An arginine juts from a helix beside an exposed β-strand on dTTP/UTP pyrophosphatase from Eubacteriales, the target of a 63-residue minibinder. Every structure and binding outcome described here was predicted by computation, and none was measured.

The target sequence: MTDFILASASPRRKELILNLPYSFRIETKETDEILDPDAMPEENVMAIARQKAAAVAQDNRDSLVVGCDTVVVYDSLILGKPKDAKDAGRMLRLLSGNTHRVYTGVSLILRSKKLSHSFFVCTEVSFKQLTEDEINRYVATEEPLDKAGAYGIQQYGSLFVEKIHGDYFNVVGLPINRLYTELQRTVRDYGLF

The starting binder: VTDEDLERLSAAEQLALYRRARRATTDPDFEPTFIYDEDGRVVRIKPLPGSVAQELMHALAGQ

Folding the sequences together gives this model.
């Protein structure tokens, strides 16, 4: 029976992965998260996802390790976690009334089988026009401070989202349908059951 | 150009073709699978069958 590891401490990813017909354990290791400024956003999130999975796979050669990374992109800018409340407000003003993209990179690594596959999912998210009062109230909840792009789609930030095009679960932090599809192919192609 | 023709391209050519195709559209459904070697280099790019990525990579490779 193949051992499956999620290389992420994200509560949202841990919750979503329970829906898969595979039992994952959680193990993480620190990584440098090196970005290539000349690469496309999806190339960078796949590279970081791969770095996270590779770090865990180094000591777990017979385990299938899943690494993940999520970024918010607007107007060619990558929006990470805000540094503080002021930075969160700045990000929300950038996204207000606009459509941005959420990219999640996912990497599957099984060292003993020389398996290293990565993919990404892109979802477009459209915000309504935000007022300064709405931005200030939302920032005061502290919800945006630990989230890429200074918002979360599942809680108070849901009030800002007018529509999406693509996978909702990708915006949450794990594109579970595409991951399930890639895992089914990987299990079949590498004989993991 | 066919999927077989794309698979004959070098990894560098596949990556360059992906980047050209990616810049040619704003469609978010541009989601191939990337396969890496042990040194972290891309060795193959596999667009999903029937996807925008497959269509654009086929079209651009035929130019």
């Amino acid at each position: 029976m193949t051992d499956f590891i999620l290389a992420s401490a994200s509560p949202r990813r841990k919750e979503l992965i329970l829906n898969l017909p595979y039992s994952f354990r959680i193990e993480t290791k620190e990584t440098d998260e090196i970005l290539d400024p000349d690469a496309m956003p999806e190339e960078n999130v796949m590279a970081i996802a791969r770095q996270k999975a590779a770090a865990v796979a180094q000591d777990n050669r017979d385990s299938l390790v899943v690494g993940c990374d999520t970024v918010v992109v607007y107007d060619s800018l990558i929006l990470g976690k805000p540094k503080d409340a002021k930075d969160a407000g700045r990000m929300l003003r950038l996204l207000s009334g606009n459509t941005h993209r959420v990219y999640t990179g996912v990497s599957l690594i099984l060292r003993s089988k020389k398996l290293s596959h990565s993919f990404f999912v892109c979802t477009e998210v459209s915000f309504k026009q935000l007022t300064e009062d709405e931005i200030n109230r939302y920032v005061a909840t502290e919800e945006p401070l630990d989230k890429a792009g200074a918002y979360g789609i599942q809680q108070y930030g849901s009030l800002f989202v007018e529509k999406i095009h693509g996978d909702y679960f990708n915006v949450v932090g794990l594109p579970i349908n595409r991951l399930y599809t890639e895992l089914q192919r990987t299990v079949r192609d590498y004989g993991l059951f | 150009v066919t999927d077989e023709d794309l698979e004959r391209l070098s990894a560098a050519e596949q990556l360059a073709l992906y980047r050209r195709a990616r810049r040619a559209t704003t469609d978010p459904d541009f989601e191939p699978t990337f396969i890496y070697d042990e040194d972290g280099r891309v060795v193959r790019i596999k667009p999903l069958p029937g996807s925008v990525a497959q269509e654009l990579m086929h079209a651009l490779a035929g130019q």

In the starting model, the binder's first strand paired with the target strand at Ser116 and Ser118, and nearby binder residues reached that arginine, Arg178. The binder's second helix lay against target Met40, Glu42 and Glu43. Each step mutated the best design so far and was compared with it.

The first step was Phe34→Val, at a binder strand residue that rested on target Met46 and shared a backbone hydrogen bond with Ser118. Predicted binding was far weaker. No reliable bound arrangement emerged, suggesting that valine was too small to support this part of the interface.

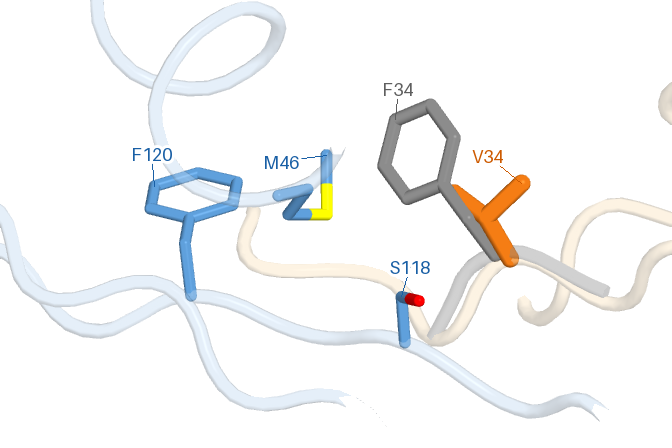
Phe34→Val near target Met46, Ser118 and Phe120, with the old side chain in gray, the new one in orange and target residues in blue. Dashes in these pictures mark polar contacts in a single prediction; some don't hold up in repeat predictions, and the text doesn't count them.

Next door, Ile35→Val trimmed a side chain lying against target His117. Predicted affinity fell. Valine still touched His117, though perhaps less snugly, and binder Pro28 lost its contact with target Cys122.

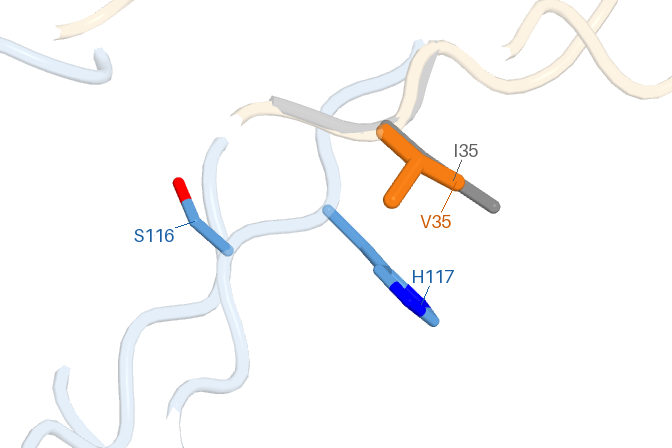
Ile35→Val beside target Ser116 and His117.

Arg19→Glu reversed the charge of a helix residue that formed a salt bridge with target Glu43. The modelled interface deteriorated sharply. The binder could not be placed with confidence, probably because the new carboxylate was repelled by target Glu42 and Glu43.

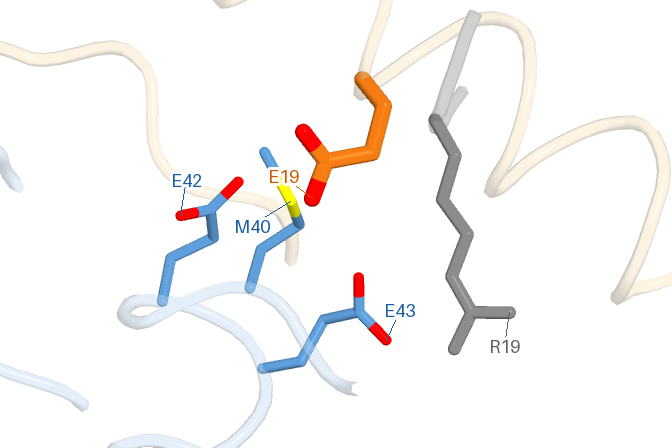
Arg19→Glu, overlaid on the earlier design's pose, near target Met40, Glu42 and Glu43.

Arg22→Phe replaced a residue that packed against target Met40, salt-bridged Glu42 and hydrogen-bonded to Tyr103, while sitting near the like charge of Arg101. This variant was predicted to bind more weakly. The ring touched Met40, Glu42 and Phe120, and binder Tyr18 and Phe34 also reached Phe120, but the extra packing apparently could not repay the lost polar bonds.

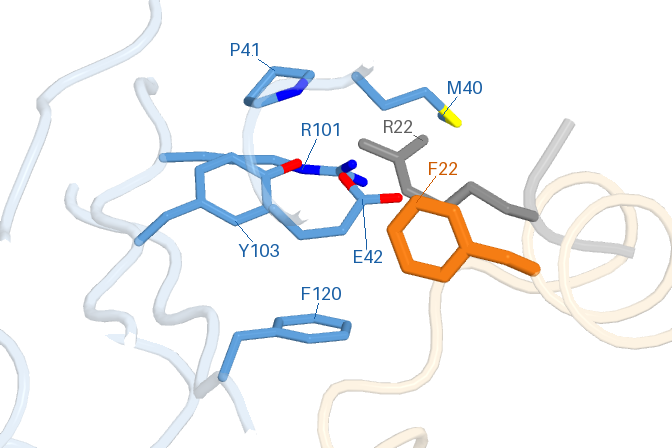
Arg22→Phe among target Met40, Glu42, Arg101, Tyr103 and Phe120.

Arg19→Thr put a short, neutral side chain in place of target Glu43's salt-bridge partner. Predicted binding was about the same, so arginine stayed. Threonine made no consistent contact and several contacts elsewhere shifted, which suggests that the salt bridge was dispensable.

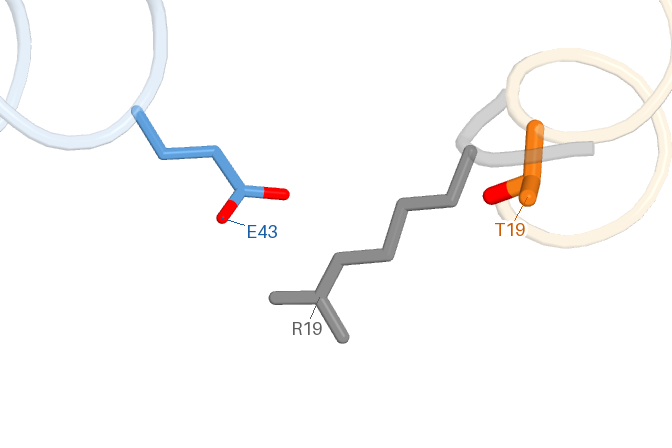
Arg19→Thr opposite target Glu43.

In a binder loop, Pro28→Ile altered a residue nestled against target Cys122 and Glu124. Predicted affinity rose, and the mutation was carried forward. Isoleucine kept both contacts and added His165, a wider reach that seems to have outweighed a lost hydrogen bond between the backbone of binder Asp37 and target Arg50.

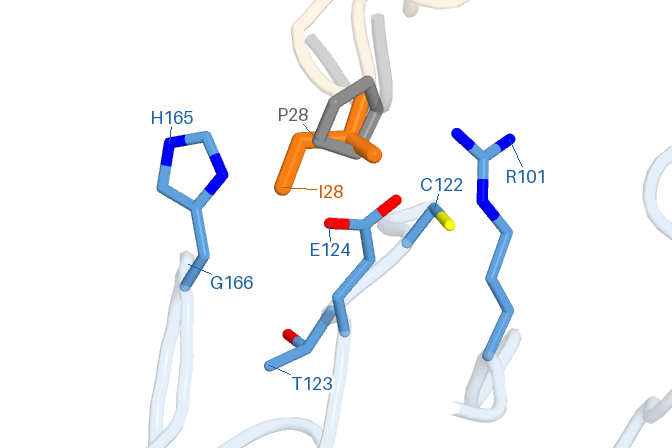
Pro28→Ile with target Cys122, Glu124 and His165.

Glu31→Gln removed the charge from a loop residue whose backbone hydrogen-bonded to target Arg178. Predicted affinity hardly moved, and the mutation was not kept. The bond survived, as might be expected of one made by the backbone.

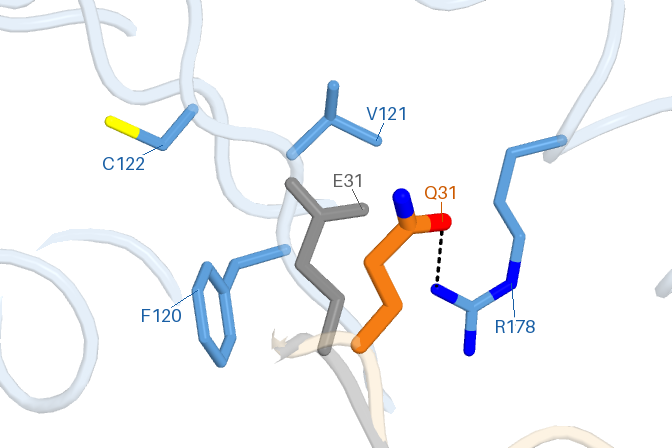
Glu31→Gln near target Phe120, Val121, Cys122 and Arg178.

Glu38→Arg/Gly40→Tyr changed two binder loop residues, the first salt-bridged to target Lys114 and the second just grazing Arg50. The pair was expected to reduce affinity greatly, and no dependable complex formed in the model. Arginine may have repelled Lys114, or the loop may have needed glycine's small size and flexibility; the two effects could not be separated.

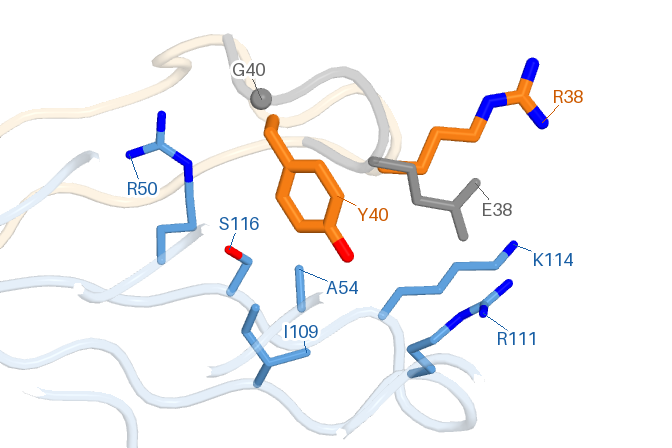
Glu38→Arg/Gly40→Tyr near target Arg50, Lys114 and Ser116.

Arg22→Met/Phe30→His swapped out the arginine bonded to target Glu42 and Tyr103, along with a loop residue that brushed Phe120. Predicted binding was much weaker. Methionine only skimmed Met40 and Glu42, and histidine remained marginal, although binder Arg23 gained a hydrogen bond to the backbone of target Asp38 and binder Thr33 met His117. Losing arginine's polar bonds would fit the earlier result at this position, but either mutation could have contributed.

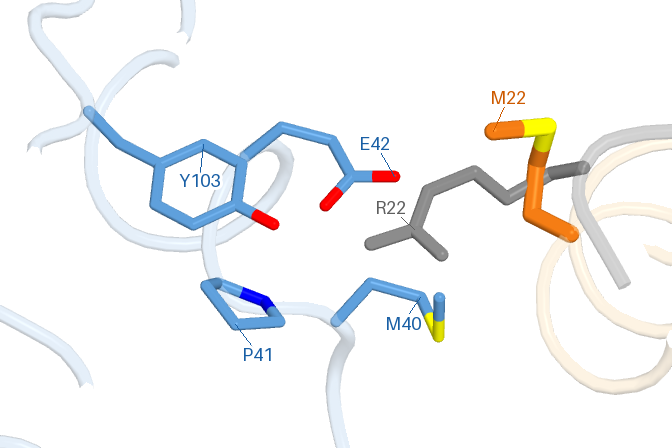
Arg22→Met beside target Met40, Glu42 and Tyr103.

Phe34→Leu exchanged the ring on target Met46 for a branched hydrophobic side chain. Predicted affinity fell steeply. Leucine preserved both the Met46 contact and the backbone bond to Ser118, so the contacts do not explain the drop. Since valine also fared badly, the ring's size or flat shape may matter.

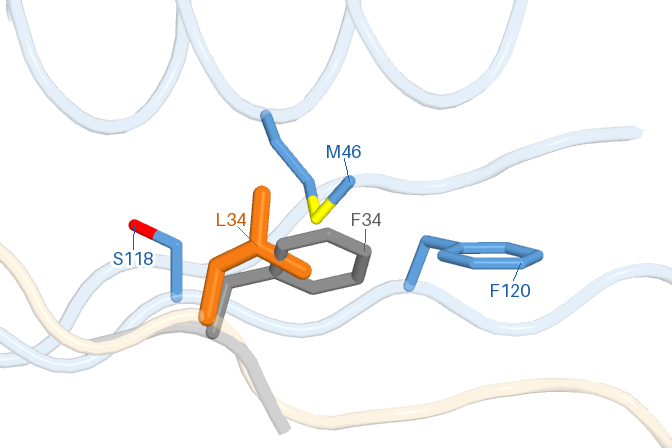
Phe34→Leu with target Met46, Ser118 and Phe120.

Arg19→His again replaced the salt-bridge partner of target Glu43. The modelled interface improved, and this variant, carrying Ile28 and His19, became the best design so far. Histidine both hydrogen-bonded to Glu43 and packed against it. A compact polar ring may fit here better than a long, flexible arginine, while offering contact that threonine lacked and avoiding glutamate's negative charge.

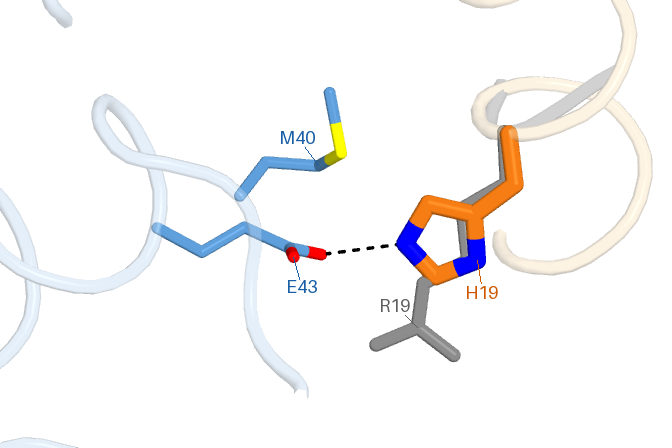
Arg19→His near target Met40 and Glu43.

One helical turn away, Leu15→Ala shortened a residue in only glancing contact with target Glu43. The variant was predicted to bind far more weakly. Alanine made no lasting contact, binder Tyr18 lost its hold on Glu42, and His19 lost its hydrogen bond to Glu43. With binder Tyr18 and Arg22 now touching target Phe120, the helix may have shifted.

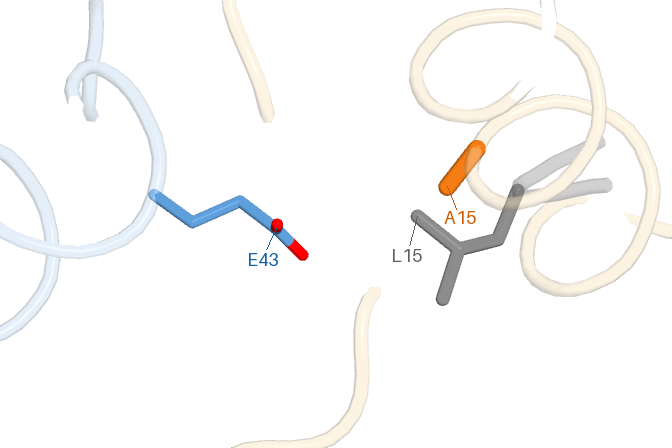
Leu15→Ala opposite target Glu43.

Thr33→Gln lengthened a strand residue that hydrogen-bonded to target Arg178 and Glu182. A large fall in predicted affinity followed, and the binder's placement became uncertain. Threonine's branched shape suits β-strands, and glutamine may also have overshot the partners that the short hydroxyl reached.

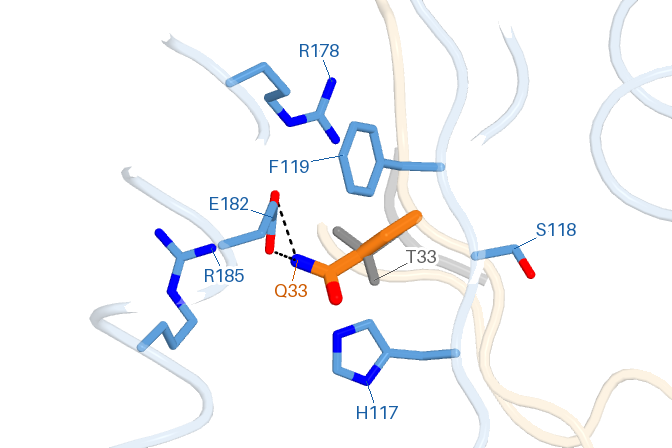
Thr33→Gln among target His117, Phe119, Arg178 and Glu182.

Tyr18→Ile changed a helix residue that leaned on target Glu42 and hydrogen-bonded to it. The modelled interface deteriorated severely, leaving no trustworthy docking arrangement. Isoleucine has neither the hydroxyl nor the broad ring, and either loss could be responsible.

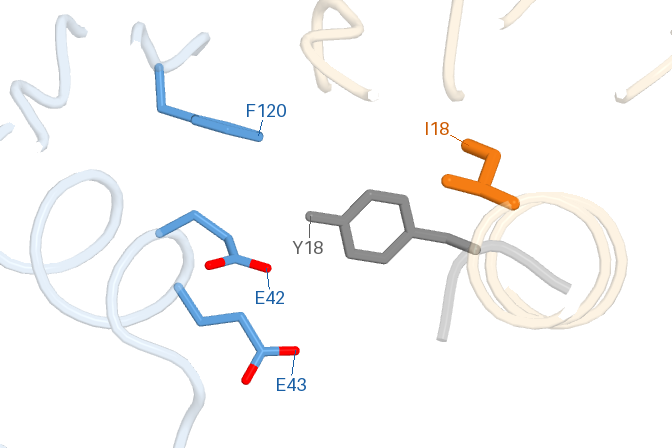
Tyr18→Ile near target Glu42, Glu43 and Phe120.

Glu31→Gln/Pro32→Ala altered a glutamate that now held target Arg178 through both a backbone hydrogen bond and a salt bridge, plus a proline resting on Phe120. The variant was predicted to bind more tightly, and both mutations were kept. Gln31 hydrogen-bonded to Arg178, while Ala32 touched the target only lightly. Binder Thr33 lost its bond to Glu182 and Phe34 lost contact with Phe120, so the contacts offer no clear reason for the gain. Glu31→Gln alone had been neutral in an earlier design, which hints at a role for alanine or for the combination.

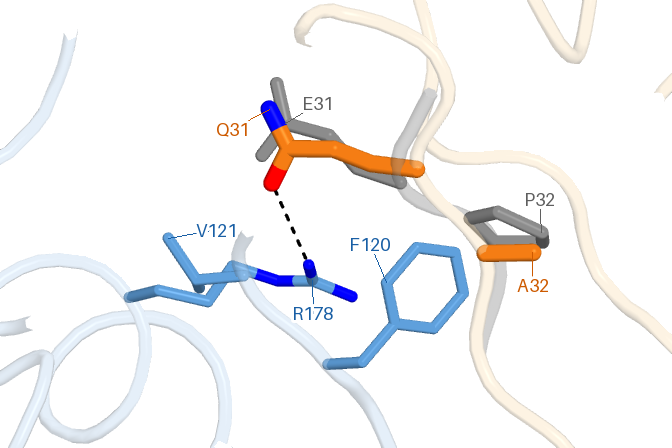
Glu31→Gln/Pro32→Ala beside target Phe120, Val121 and Arg178.

Phe30→Ile/Leu48→Phe changed two loop residues, one at the fringe of target Phe120 and the other lying against Arg178. Predicted binding was essentially unchanged, and neither was adopted. Ile30 stayed peripheral, Phe48 added target Thr181, binder Tyr18 reached Phe120 and Thr33 regained Glu182, yet these additions brought no evident benefit.

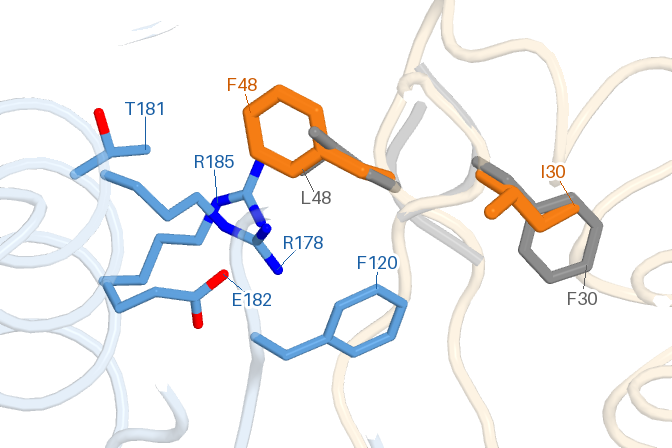
Phe30→Ile/Leu48→Phe near target Phe120, Arg178 and Thr181.

Leu15→Gln put a polar side chain where leucine grazed target Glu43. Predicted affinity held steady, so leucine remained. Like alanine, glutamine made no stable target contact, which suggests that side-chain size here matters more than hydrophobicity, perhaps by supporting neighboring binder residues.

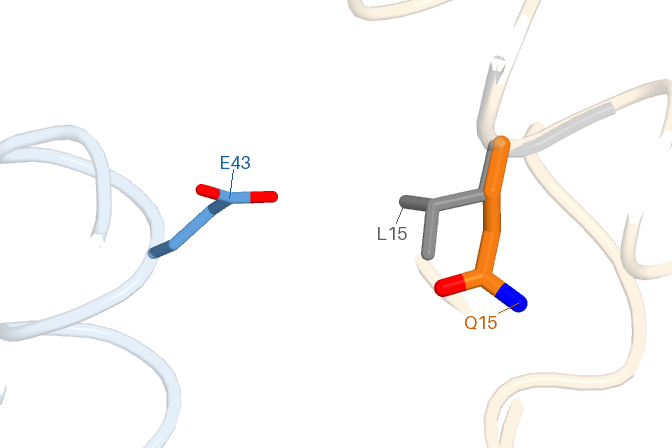
Leu15→Gln opposite target Glu43.

The best design overall carried Arg19→His/Pro28→Ile/Glu31→Gln/Pro32→Ala. Its interface was modelled with confidence, and its predicted binding was far stronger than that of the starting binder.

Its sequence: VTDEDLERLSAAEQLALYHRARRATTDIDFQATFIYDEDGRVVRIKPLPGSVAQELMHALAGQ

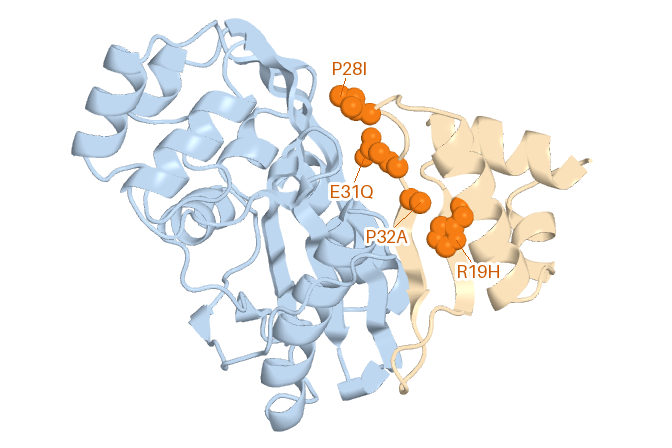
The whole final complex, with the target in pale blue, the binder in pale orange and side chains that differ from the start as orange spheres.

Against this target, the predictions favor a binder strand that pairs with target Ser116 and Ser118 through the backbones of Tyr36 and Phe34. Along it, they prefer an aromatic ring at position 34 over target Met46, isoleucine at 35 against His117, and a short, polar threonine at 33 facing Arg178. On the binder helix, they favor side chains that both pack and hydrogen-bond: Tyr18 and Arg22 at target Glu42, and His19 at Glu43, with something larger than alanine at position 15.

Elsewhere in the binder, the models favor a hydrophobic Ile28 reaching target His165, Gln31 together with Ala32 near Arg178, and keeping the Glu38 and Gly40 pair near target Lys114 and Arg50. They argue against a negative charge at binder position 19, smaller aliphatic side chains at 34, a longer glutamine at 33, and trading the polar bonds at 18 or 22 for hydrophobic contact alone.